# Side-chain swaps in a minibinder against ribonuclease P protein

Target, the ribonuclease P protein component from Candidatus Uhrbacteria bacterium: MVPKENRLRKREDFDRIWKQGRSRHGKLLGLRFAPNQDKVGRCGIMVGLKVSKRATRRNHLRRRIREALRREFLPILGAFDVIIMAHPQSAGASYVDIKKELAFLFGKAGLFKKSS

Starting binder, a 93-residue minibinder: VKELIEEVRSILDEIYEMMDILAHYIGKNSGKKKVPFWAKAYYDPEYYSEKYPYYKFSPKELKELEKEFFELDDIDYELEDILYELEEIEEAQ

Folding the sequences together gives this model.
Amino acid sequence: MVPKENRLRKREDFDRIWKQGRSRHGKLLGLRFAPNQDKVGRCGIMVGLKVSKRATRRNHLRRRIREALRREFLPILGAFDVIIMAHPQSAGASYVDIKKELAFLFGKAGLFKKSS
Amino acid sequence: VKELIEEVRSILDEIYEMMDILAHYIGKNSGKKKVPFWAKAYYDPEYYSEKYPYYKFSPKELKELEKEFFELDDIDYELEDILYELEEIEEAQ
Repeated sequence: MVPKENRLRKREDFDRIWKQGRSRHGKLLGLRFAPNQDKVGRCGIMVGLKVSKRATRRNHLRRRIREALRREFLPILGAFDVIIMAHPQSAGASYVDIKKELAFLFGKAGLFKKSS
Repeated sequence: VKELIEEVRSILDEIYEMMDILAHYIGKNSGKKKVPFWAKAYYDPEYYSEKYPYYKFSPKELKELEKEFFELDDIDYELEDILYELEEIEEAQ
């Protein structure tokens, strides 16, 4: 369960991230991200038809990504808005694969919060 | 609990199909503007052009489709949370 304050929900936020953000890509997932103004980290997840034409498969993948974010990354995400985009190669990805790729991409993008 | 899980899964399947169809029409109607990035992941014009022929929406209608897309996204989050909890209950039995 991703808390409501950690969800990207507004079109304006998605548009801002796309216009002003930066990208990082791996084999399974891509990120588009931008700083937010002293807010908590927020995520949106996009799994499209190119991953699978079967909605149950896309839902299963979205749930795995959502779970990894909730357990592992939202607690340590800095003040960034992040869009996670699934690449077609992620269709059969395990939770462990998704977790490893998210850790790599978040680290490479510098998204983790600093210790205070 | 199994019957509820199947009902929620069926509703989610319908929601995702509606979101894909909305993204199809939004993308086909973008004119000189690019397909909005938030629709790109759901946008597959080759797949849906065979099932759903092109239809031209006014700019006002396109704004309504976009609003519906994000409303469905909110509902999807809530139902997936419910589904997750139901699946935990079923596994605990």

The target site was rich in basic residues, including R7, R9, R11, K53, R58, R62, R63 and R66. Among them lay nonpolar side chains: F14, W18, L49 and A55 on helices, and M46, I83 and M85 on strands. The starting binder could not be placed on the target with confidence.

All structures were modeled, so every effect on binding is a prediction, not a measurement. Swaps always refer to the binder, and each design was built on and compared with the current lead, the best sequence up to that point.

## Design 1: Y16D/D20V/D74E

Y16D/D20V/D74E outperformed the starting binder in silico by a wide margin and became the current lead. A defined interface appeared. On binder helix 1, D16 lay against target A55 and formed salt bridges with target R58 and R62, while V20 met target L49. On helix 3, E74 paired with target R9. Each new side chain suited its partners, acid against arginine and nonpolar against leucine, but their separate contributions were unresolved.

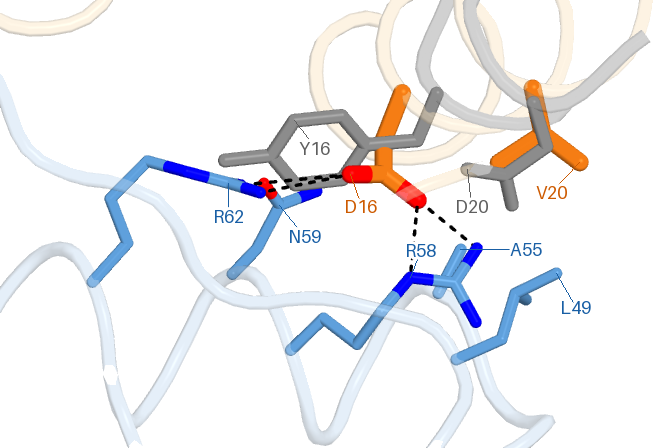
Y16D and D20V near target L49, A55, R58, N59 and R62, with old side chains gray, new ones orange and target residues blue. Dashes in these pictures mark polar contacts in a single prediction; the text goes by what most predictions agree on, which may be fewer bonds.

## Design 2: D13N/D16Y/F70L

D13N/D16Y/F70L was predicted to be very harmful. In the current lead, binder D13 had hydrogen-bonded to target T56 and N59, D16 had bridged two arginines, and F70 on helix 3 had rested against target R11 and F14. With two negative charges and an aromatic ring removed from these positions, the binder no longer docked reliably.

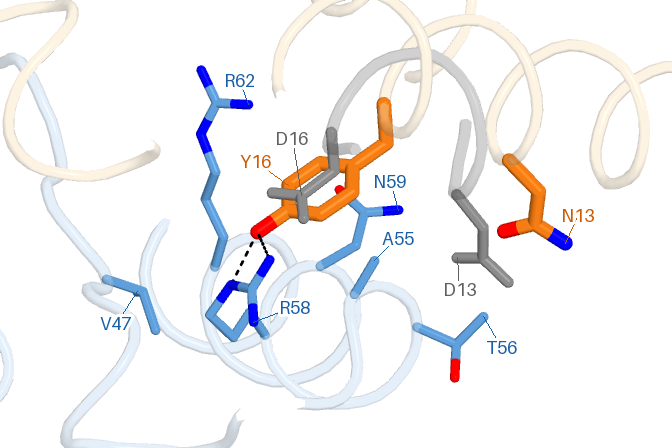
D16Y and D13N beside target V47, A55, T56, R58, N59 and R62.

## Design 3: D13W/D44V

D13W/D44V underperformed severely in silico. Binder W13 still lay against target A55 and T56, but the hydrogen bonds to target T56 and N59 were gone. In a binder loop, V44 made fuller contact with target L49 than the aspartate had. The added nonpolar contact apparently could not replace the polar interactions.

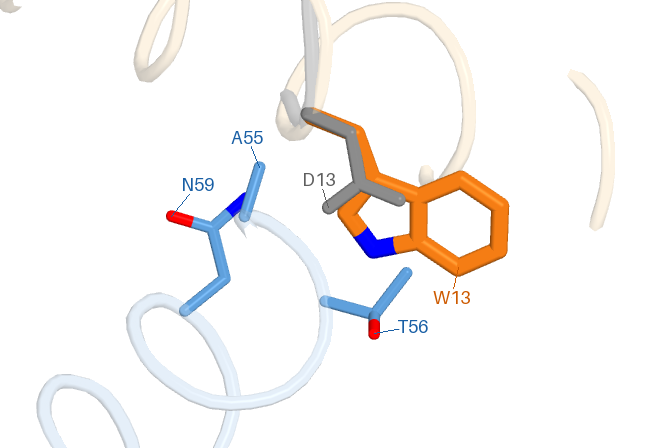
D13W with target A55, T56 and N59.

## Design 4: F70Q/E74Q/Y84F

For F70Q/E74Q/Y84F, the predicted harm was large. Binder Q70 lost hold of target R11 and F14, and neutral Q74 only grazed target R9, without a salt bridge. Binder F84 kept its contact with target R70 and added target M1, making the two glutamines the likelier causes.

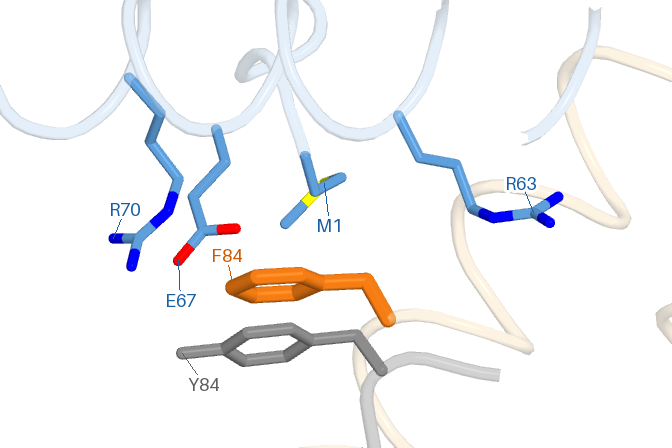
Y84F among target M1, R63, E67 and R70.

## Design 5: V20S/A41E/Y48N

V20S/A41E/Y48N heavily underperformed the current lead in silico. Binder V20 and the loop residue Y48 had both covered target L49, and their smaller polar replacements largely let it go. On binder helix 2, E41 kept the backbone hydrogen bond to target L49 but set a charge against nonpolar target M46. All three swaps plausibly weakened a hydrophobic patch.

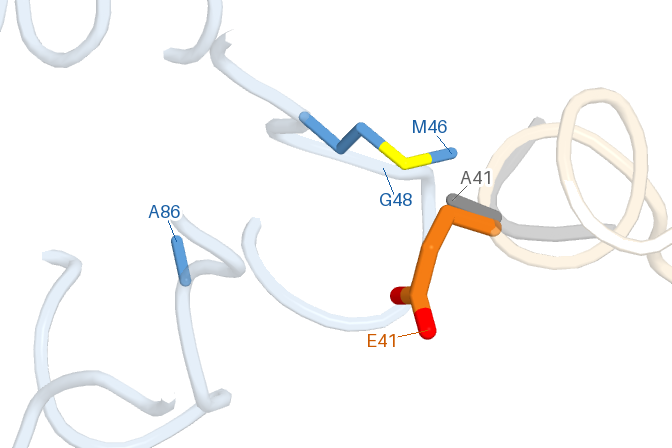
A41E near target M46, G48 and A86.

## Design 6: D13E/V20T

D13E/V20T was predicted to do substantial harm. The longer binder E13 still hydrogen-bonded to target T56 but lost target N59 and A55, suggesting that charge alone was insufficient here. Binder T20 stayed against target L49 with a more polar surface, and binder Y48 lost contact with that leucine.

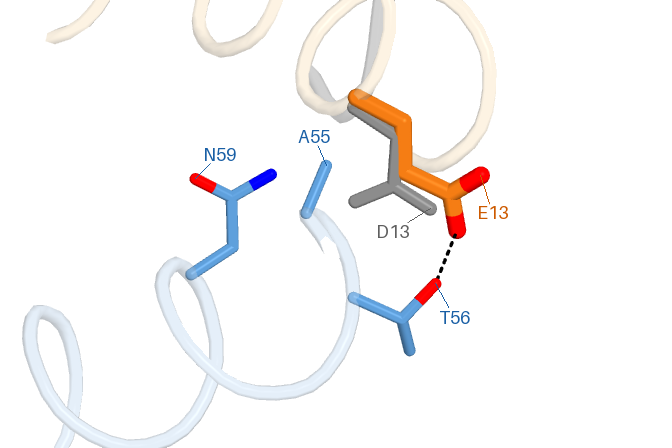
D13E alongside target A55, T56 and N59.

## Design 7: E66S/E80D

E66S/E80D was predicted to be helpful and became the current lead. On helix 3, binder D80 kept the glutamate's salt bridges to target R63 and R66, with its close contact shifting toward R63. Binder S66 gave up a salt bridge to target R11. Elsewhere, binder F37 reached target F14 and binder F70 reached target K10, but other contacts were lost, so the source of the gain was unclear.

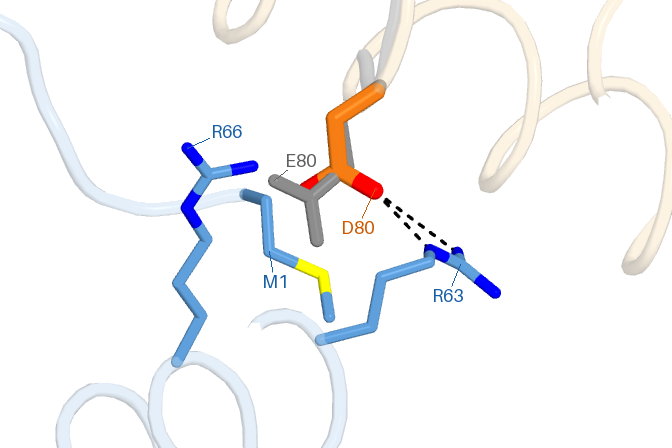
E80D with target M1, R63 and R66.

## Design 8: D16E/F70W

D16E/F70W underperformed in silico. Binder E16 preserved the salt bridges to target R58 and R62, and W70 remained on target R11 and F14 while trading target K10 for R9. However, binder D13 lost target A55 and binder W38 lost target F14. The larger side chains may have displaced their neighbors.

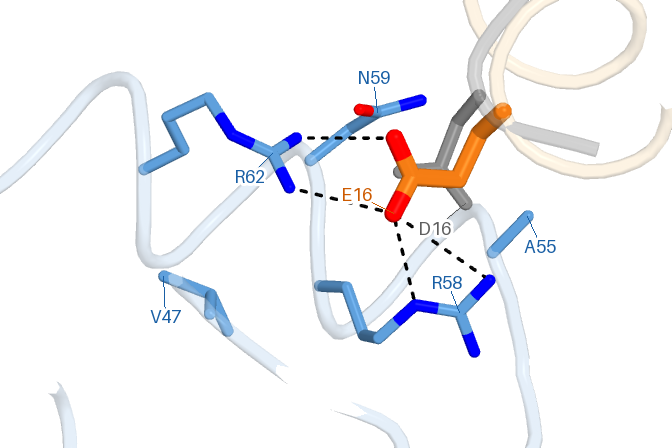
D16E near target V47, A55, R58, N59 and R62.

## Design 9: A41I/D73I

A41I/D73I outperformed the current lead in silico and replaced it. Binder I41 retained the backbone hydrogen bond to target L49 and reached target M46 and M85, a good match for a branched nonpolar side chain. On helix 3, D73 had only brushed target L8, whereas I73 lay against target R9. Binder Y77 also gained a hydrogen bond to the target L8 backbone. Closer packing at either swapped position could explain the gain.

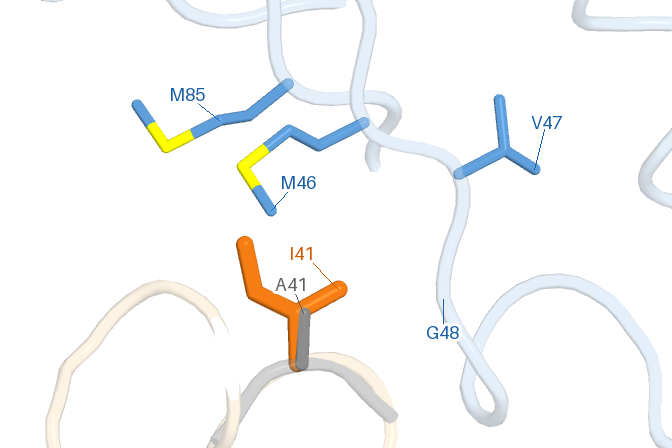
A41I beside target M46, V47, G48 and M85.

## Design 10: K32P/K63E

K32P/K63E was predicted to be harmless but brought no clear gain, so it was not kept. Binder loop position 32 stayed out of lasting contact with the target. On helix 3, binder E63 formed a salt bridge to target R11 where the lysine had no partner. As with E66S, a salt bridge to this arginine seemed to matter little.

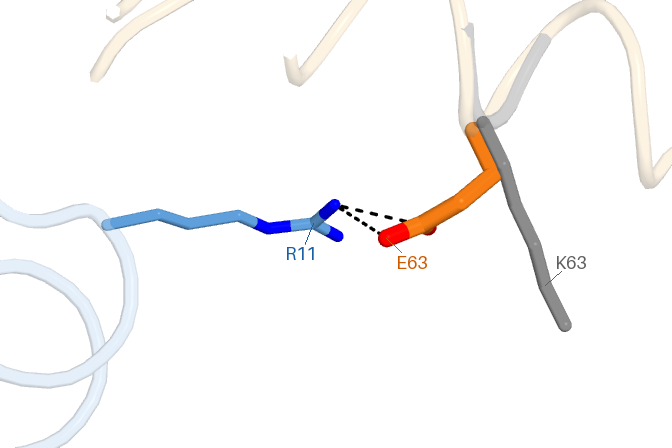
K63E and target R11.

## Design 11: E17Y/Y77F

E17Y/Y77F was predicted to be harmful. Binder E17 had touched target A55 and paired with target R58, whereas Y17 found no consistent partner. Binder F77 kept target R7 and R66 and added target V2 and R9, but without a hydroxyl it lost the hydrogen bond to the target L8 backbone. Either polar loss could have been responsible.

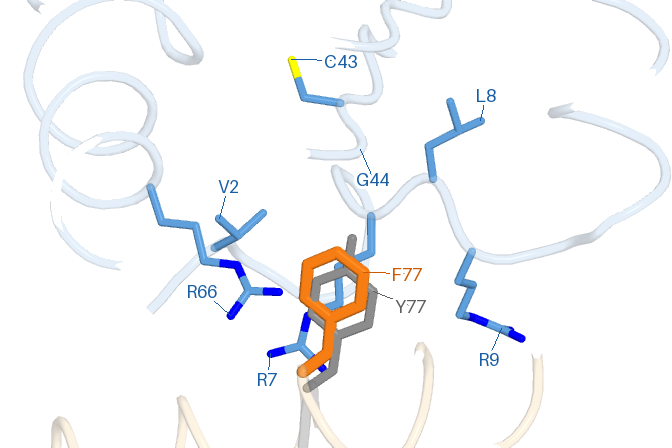
Y77F among target V2, R7, L8, R9, C43, G44 and R66.

## Design 12: D76E/D80Y

With D76E/D80Y, the binder underperformed in silico. On helix 3, E76 lost the aspartate's salt bridge to target R66 and merely skimmed target N59. Binder Y80 lay against target R63 and R66 but could not pair with their charges, and binder E87 also lost its salt bridge to R63. This arginine cluster appeared to need well-placed acids.

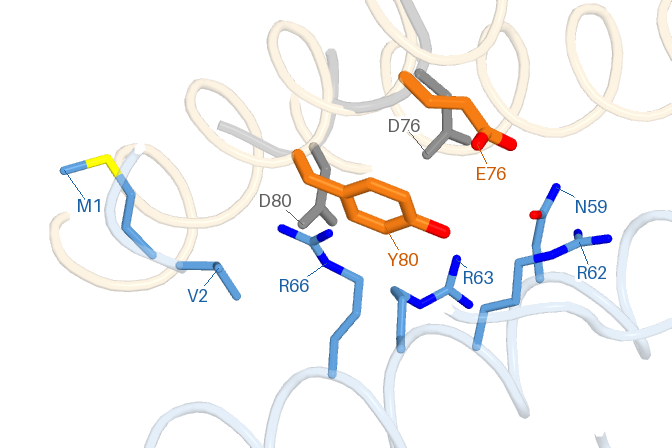
D80Y and D76E near target M1, V2, N59, R62, R63 and R66.

## Design 13: E17M/F70I

A large harmful effect was predicted for E17M/F70I. Binder M17 kept target A55 but lost the salt bridge to target R58. Binder I70 touched only target R11, releasing K10 and F14, probably because it lacked the ring's reach. The hydrogen bonds from binder I41 and Y77 to the target backbone also disappeared.

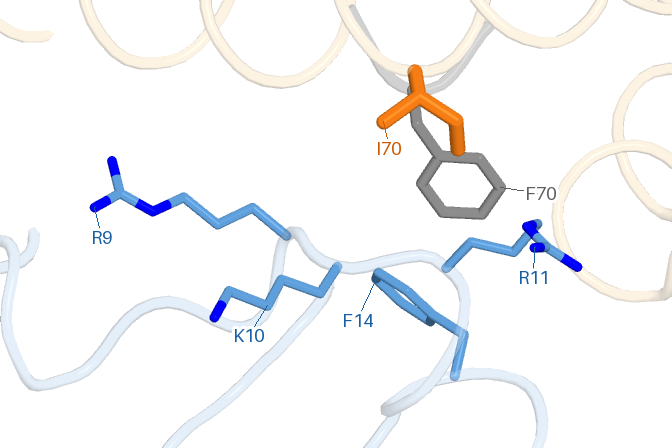
F70I with target R9, K10, R11 and F14.

## Design 14: D16E/V20I

D16E/V20I, which lengthened two helix 1 side chains by one carbon each, underperformed in silico. Binder E16 still bridged target R58 and R62, and I20 still met target L49. Yet binder E17 lost its salt bridge to target R58, and binder I41 lost target M85. Together with design 8, this suggested little room for extra length at position 16, although D16E was never tested alone.

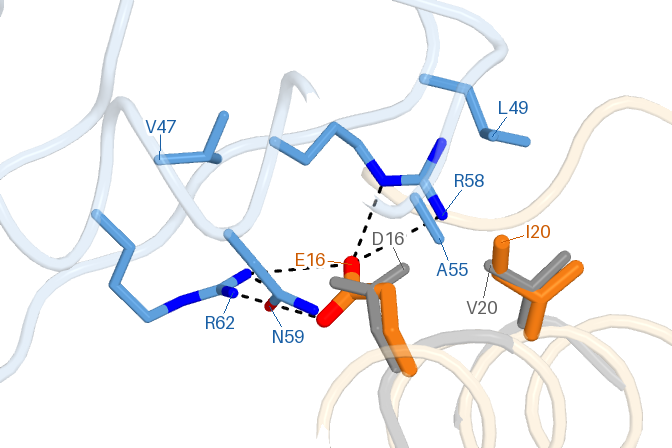
D16E and V20I beside target V47, L49, A55, R58, N59 and R62.

## Design 15: Y48D/E74Y/Y77E

Y48D/E74Y/Y77E was predicted to harm binding. Binder D48 left target L49, and Y74 touched target R9 without a salt bridge. Binder E77 paired with target R9 instead but gave up target R66 and the L8 backbone hydrogen bond. New salt bridges from binder E78 to target K4 and R9 apparently did not compensate for the two tyrosines removed.

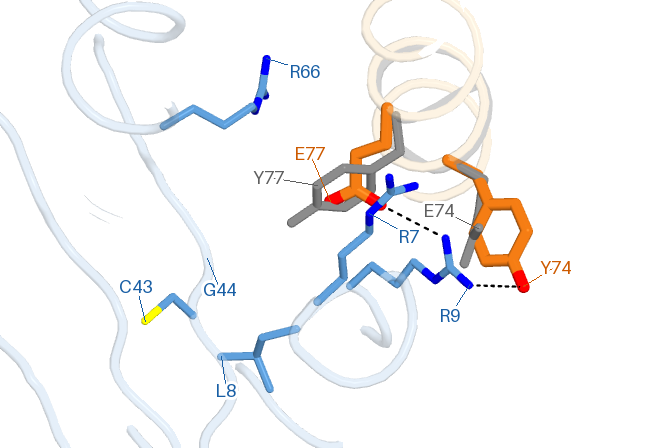
Y77E and E74Y near target R7, L8, R9, C43, G44 and R66.

## Design 16: D16Y/I41A/D80E

D16Y/I41A/D80E, which restored three starting residues, underperformed greatly in silico. Binder Y16 hydrogen-bonded to the target V47 backbone but forfeited the salt bridges to target R58 and R62, and nearby binder D13 lost its hydrogen bond to target T56. Binder A41 kept target M46 but lost target M85 and the backbone bond to L49. Binder E80 retained its salt bridges, pointing more toward the other two swaps.

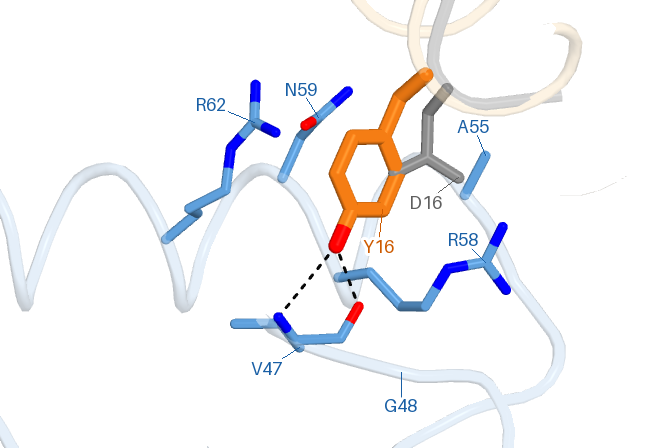
D16Y among target V47, G48, A55, R58, N59 and R62.

## Design 17: S66N/F70Q

S66N/F70Q was predicted to be strongly harmful. Binder N66, like the serine, made only glancing contact with target R11. Binder Q70 exchanged the ring's contacts with target K10, R11 and F14 for a hydrogen bond to the R11 backbone, and binder W38 lost target D15 and M46. Loss of the phenylalanine was the likelier cause.

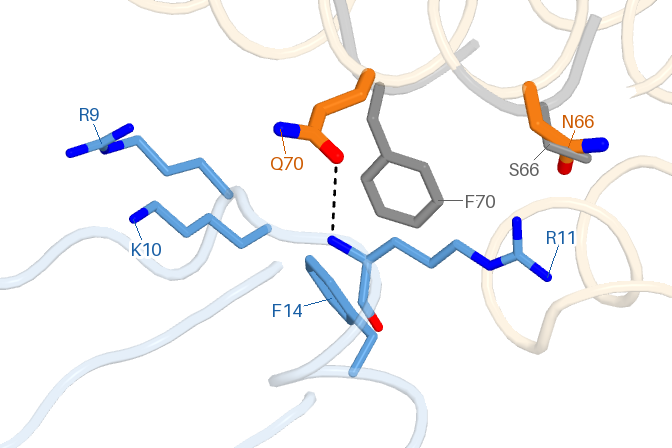
F70Q and S66N with target R9, K10, R11 and F14.

## Design 18: F70I/E74Q

F70I/E74Q markedly underperformed the current lead in silico. Binder I70 again reached only target R11. Binder Q74 stayed against target R9 and hydrogen-bonded to its backbone but could not form the salt bridge. Binder I41 also lost its backbone bond to target L49, suggesting that the disturbance spread to helix 2.

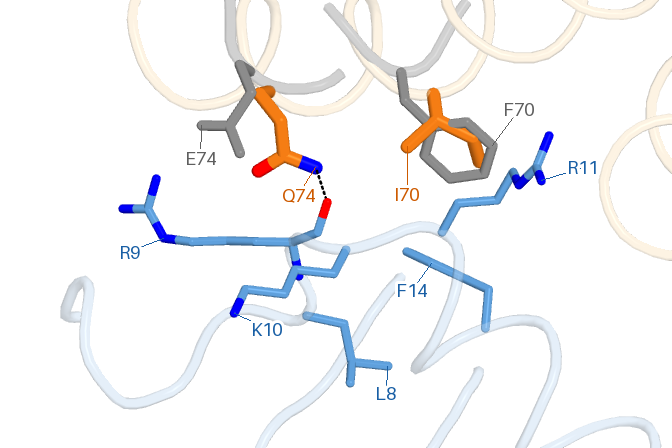
F70I and E74Q beside target L8, R9, K10, R11 and F14.

## The final binder and the target's preferences

Design 9 was the best overall, carrying Y16D/D20V/A41I/E66S/D73I/D74E/E80D. It had a confidently modeled interface and far outperformed the starting binder in silico.

Final binder: VKELIEEVRSILDEIDEMMVILAHYIGKNSGKKKVPFWAKIYYDPEYYSEKYPYYKFSPKELKELSKEFFELIEIDYELDDILYELEEIEEAQ

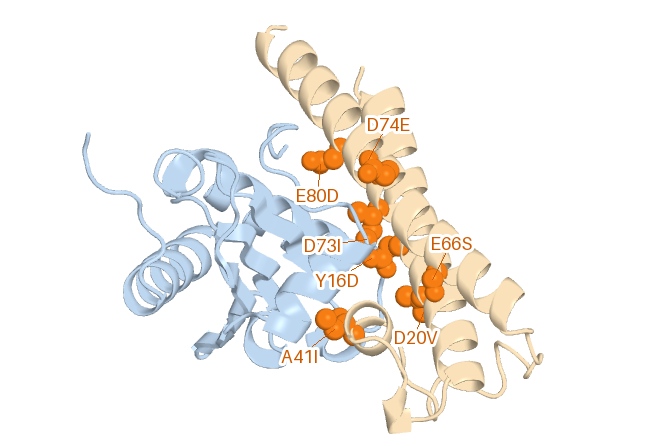
The final complex, with the target pale blue, the binder pale orange and side chains that differ from the start shown as orange spheres.

Because swaps were always combined, preferences at single positions remained inferences. The predictions favored acids facing the target's arginines: binder D16 and E17 at target R58, D16 also at R62, E74 at R9, and D76 and D80 at R66, with D80 also at R63. Binder D13 suited the hydrogen-bonding groups of target T56 and N59. At binder positions 13, 16, 76 and 80, designs with aspartate fared better than those with glutamate.

The predictions also favored closely fitted nonpolar and aromatic groups: binder V20 and Y48 on target L49, I41 on target M46 and M85, and I73 on target R9. Binder Y77 combined ring contacts with a hydrogen bond to the target L8 backbone. Binder F70 covered target K10, R11 and F14, and every design that replaced it underperformed in silico.

The changes to avoid, by these predictions, were neutralizing the paired acids, lengthening those aspartates, replacing F70 or Y77, and putting polar side chains against target L49 and M46. An extra salt bridge did not by itself make a design better.